How do you get a grip on a surface where greasy side chains lie among charged ones? Our site, on a CYTH domain-containing protein from Actinomycetes, spreads leucines, valines and a tryptophan across strands and helices, with an arginine and several acids close by. A binder has to cover the nonpolar patches without stranding polar groups away from water.

Here is the target: MGVEIERKFLVRDGAEVPAGRESEVRQGYLVTGPEGAEARVRQQGDACSLTVKRGTGLVRGEWETPLDAGQFAALWPATEHARIHKTRRIVPLGPDEAVVDTYHGRLAGLRTVEVEFADPERAAAFTPPPWFGPEVTDRPDLKNQRLATATAPPRA

And here is our starting minibinder: MNELRKMLKAYFKKIEALESGEEPPSAEEVIDARKSFYEEIIDSSSDEALKEAAKKILEMSEKKSDVKSPEEAEEMFNEFLLQFLLEYAEKAKQ

Co-folded model of the target and the binder:
């Protein structure tokens, strides 16, 4: 399908984030491998799923299936050492939409904001609101696999 | 849980090998990789719950009708992985 272009920022320290719809996200990794390979389970609100991602080579390798709550609960213990818990808030920004994640547990204090754009020209023209902090789009230590095993929030 | 993670890493290695060529794998190649994965668990794991889960998945997979395409074989590979994980979780509670 179309290419999604994402820009990611930290939320500015101490900033108040505008209102929006919230959901709780619990995500845990059964395994991670080289080049982004992973098997993970995720609960967001009432929706649970298992995702298997395989490499980034010539063959598309993402497979996802819904889980019921019992299946999620059965698999969750296997993720004990690689979990993320966060509250996701969807904030309208005019024609755009910001996804604000507030992390909990050992990542407490980390808040990120992501905006997706339909094309590169829209992404380049985007002017972050005052409550956005530094852009971190390409920071590898802020990807979910790395956050799942981090012992503290990554430094800004 | 260490044994489960070890076996899942082996799973990804088999998938990488399967996907490493210039051409997509054949249905037969996908089916063979799936069988090999579970056979290796049965032959080498010290975790009885993993071995029993793998045996059950192999039994289930031999009851399936002919797979018609590589895409169907890959889908079944992933569906059996889910079933394997659920079987393991059930048996590990004992």
């Amino acid at each position: 399908m179309g290419v999604e272009i994402e820009r990611k920022f930290l939320v500015r320290d101490g900033a108040e984030v505008p209102a929006g719809r919230e959901s709780e996200v619990r995500q845990g990794y059964l395994v991670t491998g080289p080049e982004g390979a992973e098997a993970r389970v995720r609960q967001q609100g009432d929706a649970c799923s298992l995702t298997v991602k395989r490499g980034t080579g010539l063959v598309r390798g993402e497979w996802e299936t819904p889980l019921d709550a019992g299946q999620f609960a059965a698999l969750w213990p296997a993720t004990e050492h690689a979990r993320i818990h966060k509250t996701r808030r969807i904030v309208p920004l005019g024609p755009d939409e910001a996804v604000v994640d507030t992390y909990h547990g050992r990542l407490a204090g980390l808040r990120t904001v992501e905006v997706e754009f339909a094309d590169p020209e829209r992404a380049a023209a985007f002017t972050p609101p005052p409550w956005f902090g530094p852009e971190v789009t390409d920071r590898p230590d802020l990807k979910n696999q790395r956050l799942a095993t981090a012992t503290a929030p990554p430094r800004a | 849980m260490n044994e489960l993670r070890k076996m899942l890493k082996a799973y990804f290695k088999k998938i990488e090998a399967l996907e490493s060529g210039e051409e997509p794998p054949s249905a037969e190649e996908v089916i063979d990789a799936r069988k090999s994965f579970y056979e290796e668990i049965i032959d080498s794991s010290s975790d009885e719950a993993l071995k029993e889960a793998a045996k059950k998945i192999l039994e289930m997979s031999e009851k399936k009708s002919d797979v018609k395409s590589p895409e169907e074989a890959e889908e079944m590979f992933n569906e059996f992985l889910l079933q394997f994980l659920l079987e393991y979780a059930e048996k590990a509670k004992q």

Every structure and every effect on binding that follows comes from computation, not experiment.

The binder meets the site with its first and fourth helices. On the first, Leu8 and Phe12 lie against the target's Val31, and Glu19 pairs with the target's Arg54. The fourth runs from the target's Trp63 across to its Ala74. Mutations are always in the binder, and each trial starts from the best design so far, which we call the template.

We begin with Glu79Lys, on the fourth helix, where the glutamate only grazes the target's Trp63. Following this mutation, the binder is predicted to bind about as tightly as the template. Lysine is just as distant, so the charge reversal probably goes unnoticed. The template stays.

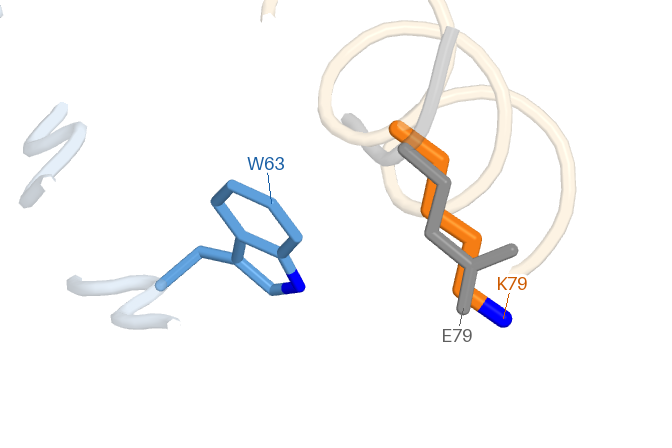
Glu79Lys beside the target's Trp63, with the old side chain gray, the new one orange and target residues blue. In every panel, a dashed line is a polar contact in that particular model; a bond that most other predictions lack is treated as absent in the text.

The second trial is Glu75Val. This glutamate rests on the target's Trp63 and hydrogen-bonds to it. Introducing valine leaves the predicted affinity about level. Valine has no lasting contact with the target, so either the hydrogen bond is worth little or new contacts elsewhere compensate. We keep the glutamate.

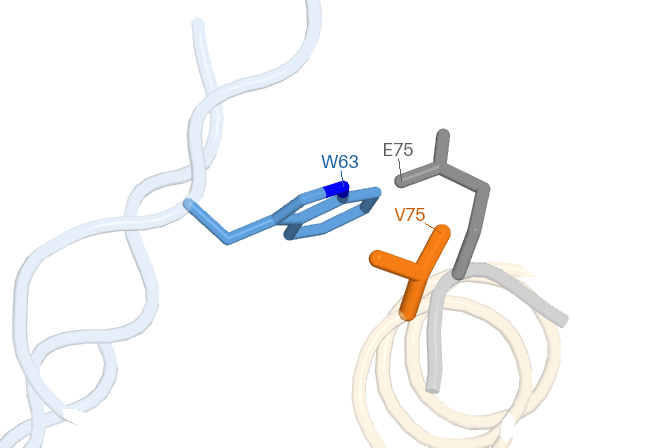
Glu75Val and the target's Trp63.

Now Leu8Asn, on the first helix, where leucine leans on the target's Val31. The mutation appears, in the model, to impair binding. Asparagine loses that contact, and the binder's Glu75 also loses its hydrogen bond. A polar amide is probably a poor substitute for hydrocarbon against a valine, and leucine stays.

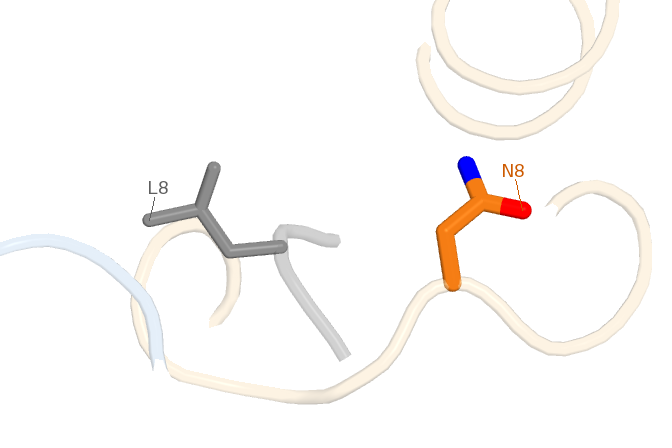
Leu8Asn, with the old binder laid onto the new pose and no target residue near enough to draw.

Further along that helix comes Ile15Thr. The isoleucine lies against the target's Arg54. Following the change, we expect binding about as tight as the template's. The smaller threonine hardly reaches the arginine, which suggests this contact contributes little. We leave it behind.

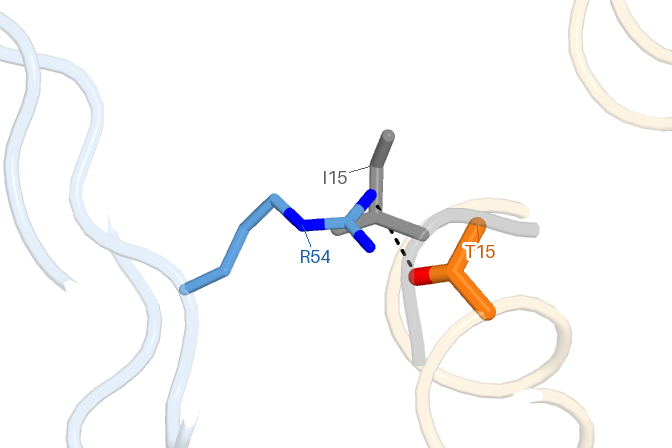
Ile15Thr next to the target's Arg54.

With Glu79His we return to the glutamate that skims the target's Trp63. Introducing histidine keeps the computed affinity roughly where it was. The ring makes no closer approach, so acid, base and imidazole seem interchangeable here in this pose. The template is unchanged.

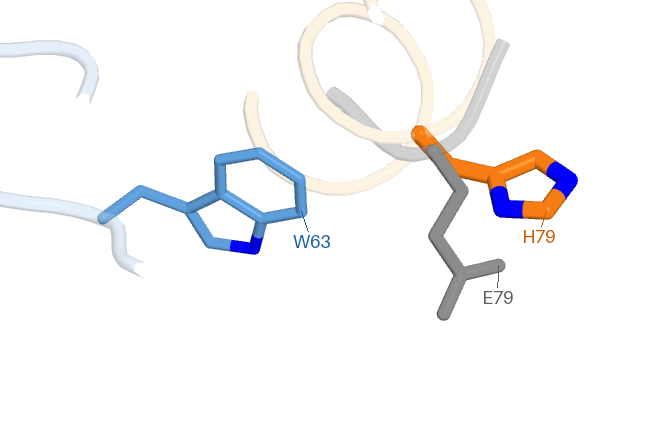
Glu79His near the target's Trp63.

Next is Lys9Met, replacing a first-helix lysine that touches the target's Val31. It appears to have little effect on predicted binding. Methionine holds that contact and reaches the target's Gly33 too, but perhaps the lysine's hydrocarbon stem already does the useful part. Lysine stays.

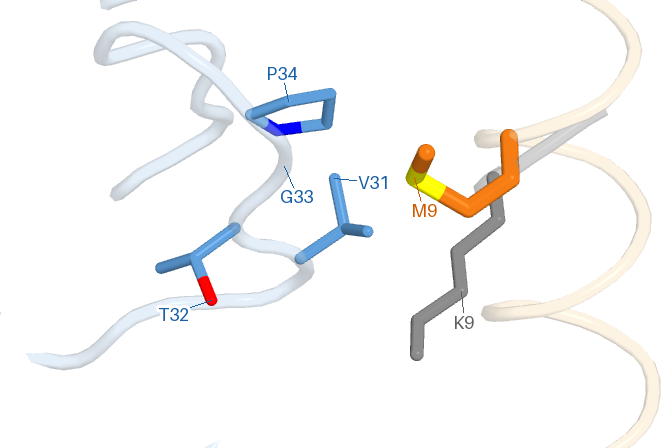
Lys9Met with the target's Val31, Thr32, Gly33 and Pro34.

The seventh trial is Phe12Tyr + Glu74Asp + Glu75Gln. Phe12 nestles among the target's Val31, Ala37, Glu38, Ala39, Val52 and Arg54, while Glu74 brushes Arg54 and Glu75 bonds to Trp63. Following these mutations, predicted binding is about as tight as before. Aspartate forms a salt bridge with Arg54, but tyrosine gives up Glu38 and Ala39, and glutamine draws away from Trp63. Gains and losses may cancel, and we do not adopt the set.

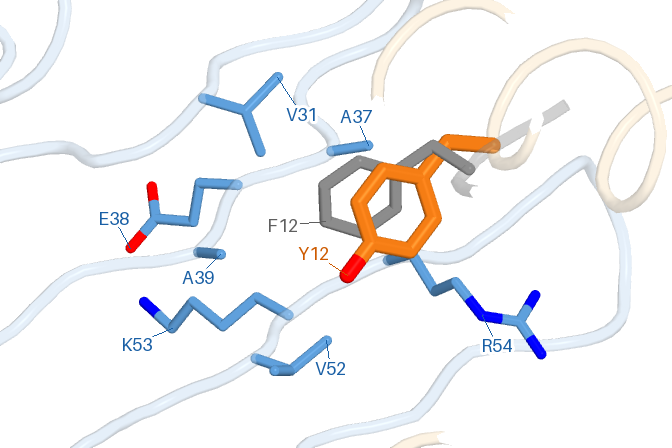
Phe12Tyr among the target's Val31, Ala37, Glu38, Ala39, Val52 and Arg54.

Then comes Glu74Asp alone, shortening the fourth-helix acid that brushes the target's Arg54. Introducing it raises the predicted affinity. The salt bridge forms again, the pose shifts, and the binder's Arg5 gains hydrogen bonds to the target's backbone. The shorter side chain plausibly presents its charge better, and its companions in the previous trial may have masked the benefit. This becomes the template.

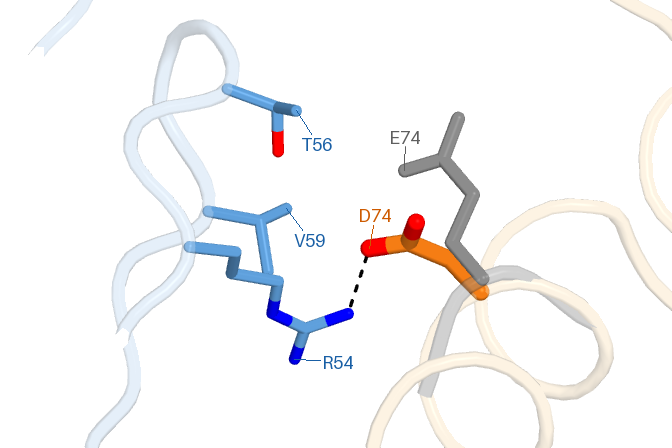
Glu74Asp with the target's Arg54, Thr56 and Val59, the old binder laid onto the new pose.

Now consider Arg5His, on the first helix. The arginine touches the target's Ala78 and hydrogen-bonds to the backbone of both Ala78 and Tyr29. The mutation appears to improve modelled binding. Histidine retains only the bond to Ala78, but the pose moves again, bringing the binder's Met1 onto the target's Pro77 and Ala78, and Phe12 onto the target's Ala39. Perhaps the compact ring lets the helix seat better. We carry it forward.

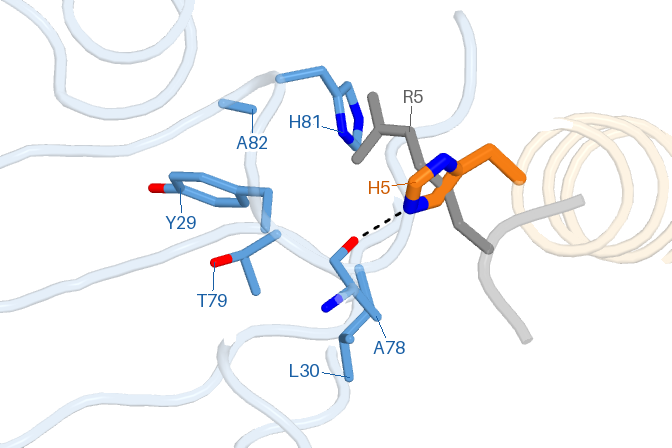
Arg5His with the target's Tyr29, Leu30, Ala78 and His81.

The tenth trial is Lys9Glu + Glu19Phe + Phe77Met. Lys9 now just skirts the target's Val31 and Thr32, Glu19 forms a salt bridge with its Arg54, and Phe77 lies against the same arginine. Following the swap, the binder is expected to bind about as tightly as the template. Glu9 settles on Val31, Phe19 covers Arg54 and Val59, and Met77 largely lets go. New packing may offset the lost salt bridge, though we cannot separate the effects. The template stands.

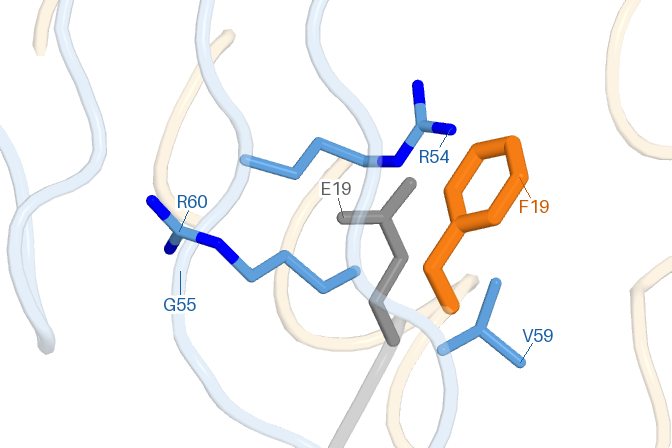
Glu19Phe with the target's Arg54, Gly55, Val59 and Arg60.

Next, Glu16Val. This first-helix glutamate lies along the target's Gly33 to Ala37 stretch, hydrogen-bonding to the backbone of Glu35, Gly36 and Ala37. Introducing valine leaves the computed affinity about the same. It touches Pro34 and Glu35 but cannot make those bonds, which may do little more than repay the cost of shedding water. We retain glutamate.

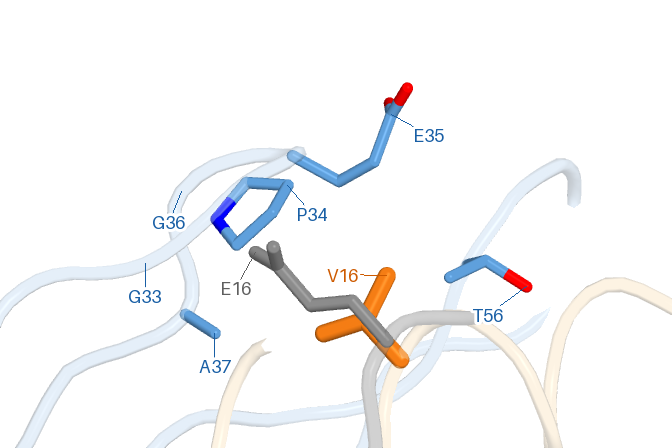
Glu16Val beside the target's Gly33 to Ala37 stretch and Thr56.

We move to Leu8Met + Glu75Lys + Ala89Arg. Leu8 sits on the target's Val31, Glu75 bonds to its Trp63, and Ala89 meets its Ala74. Together these appear to impair predicted binding severely. Methionine keeps Val31, lysine loses Trp63, and Arg89 lands on the target's Leu75 and Ala78. The pose shifts, putting the binder's Arg34 near the like-charged Arg54 of the target. A bulky arginine may pry the surfaces apart, but no single mutation can be blamed. We discard the set.

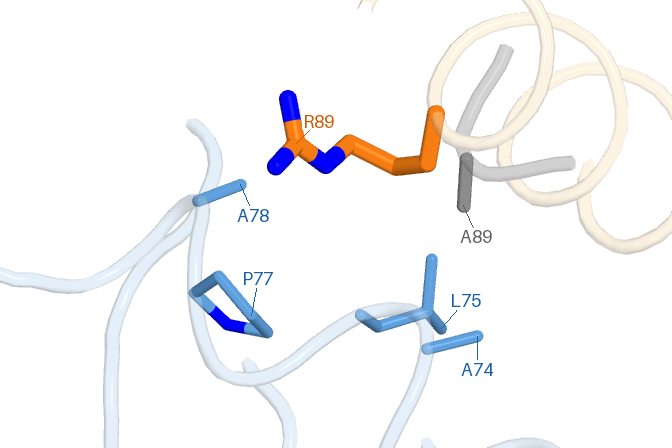
Ala89Arg with the target's Ala74, Leu75, Pro77 and Ala78.

Ala89Asn changes just that alanine, the one facing the target's Ala74. Following this mutation, the binder is predicted to bind less tightly. Asparagine still touches Ala74, so the contacts alone do not explain the drop. A larger, polar group probably suits this nonpolar spot badly, which would fit the arginine result too. Alanine stays.

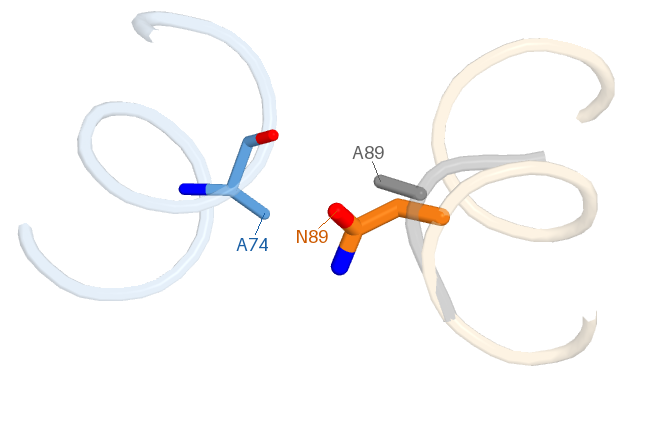
Ala89Asn facing the target's Ala74.

Back on the first helix is Lys13Met, where lysine rests on the target's Pro34. Introducing methionine keeps the predicted affinity near the template's. It makes the same contact, suggesting that the charge matters little here. We stay with lysine.

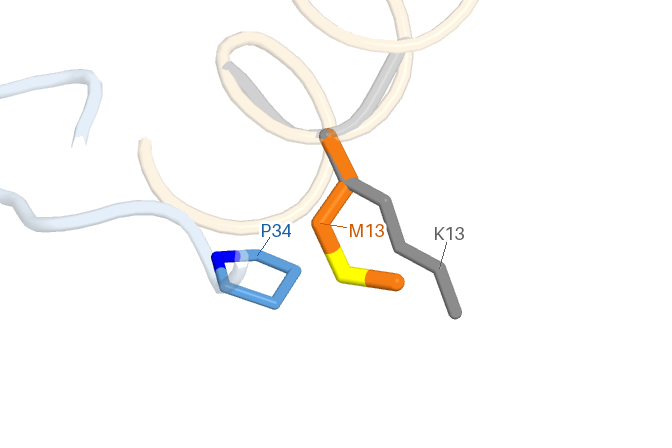
Lys13Met against the target's Pro34.

Now take Asn2His + Glu16Asp + Leu85Ile. Asn2, in the opening loop, has no persistent contact, Glu16 bonds to the target's backbone from Glu35 to Ala37, and Leu85 only grazes the target's Leu30 and Leu75. The combination appears to improve computed binding. In a shifted pose, His2 lies on the target's Pro77 and Ala78, Asp16 forms a salt bridge with Arg54, and Ile85 fits against Leu30, Leu50 and Leu75. Better nonpolar packing and a new charge pair could both help, so the credit belongs to the set. It becomes the template.

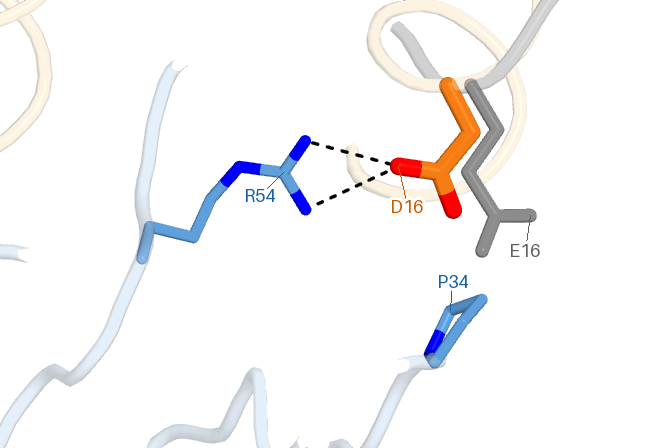
Glu16Asp with the target's Pro34 and Arg54, the old binder laid onto the new pose.

That is our best design overall, carrying Asn2His + Arg5His + Glu16Asp + Glu74Asp + Leu85Ile. Its interface is modelled with confidence, and it is predicted to bind far better than the start.

Its sequence is: MHELHKMLKAYFKKIDALESGEEPPSAEEVIDARKSFYEEIIDSSSDEALKEAAKKILEMSEKKSDVKSPEEADEMFNEFLLQFILEYAEKAKQ

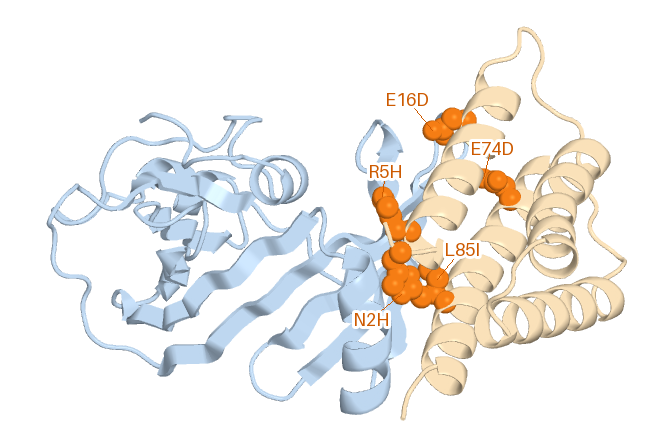
The whole final complex, with the target pale blue, the binder pale orange and the side chains that differ from the start as orange spheres.

So what does this target want? The predictions favor nonpolar side chains at the heart of the interface. The binder's Leu8 covers the target's Leu30 and Val31, with Phe12 spreading from Val31 to Arg54. The binder's Leu82 and Ile85 cover the patch around the target's Leu50, and a small Ala89 fits against its helix at Gln71 and Leu75. Near the binder's N-terminus, histidine is preferred to arginine at position 5, where it ends up bonded to the backbone of the target's Leu30.

The predictions also favor acids around the target's Arg54. The binder's Asp16 and Glu19 pair with it in the final model, while Asp74, helpful when introduced, no longer shows its salt bridge. Binder positions 9, 13, 15 and 79 tolerate the substitutions tried. What the models steer us away from is a polar side chain in place of the binder's Leu8, and anything larger and polar in place of its Ala89.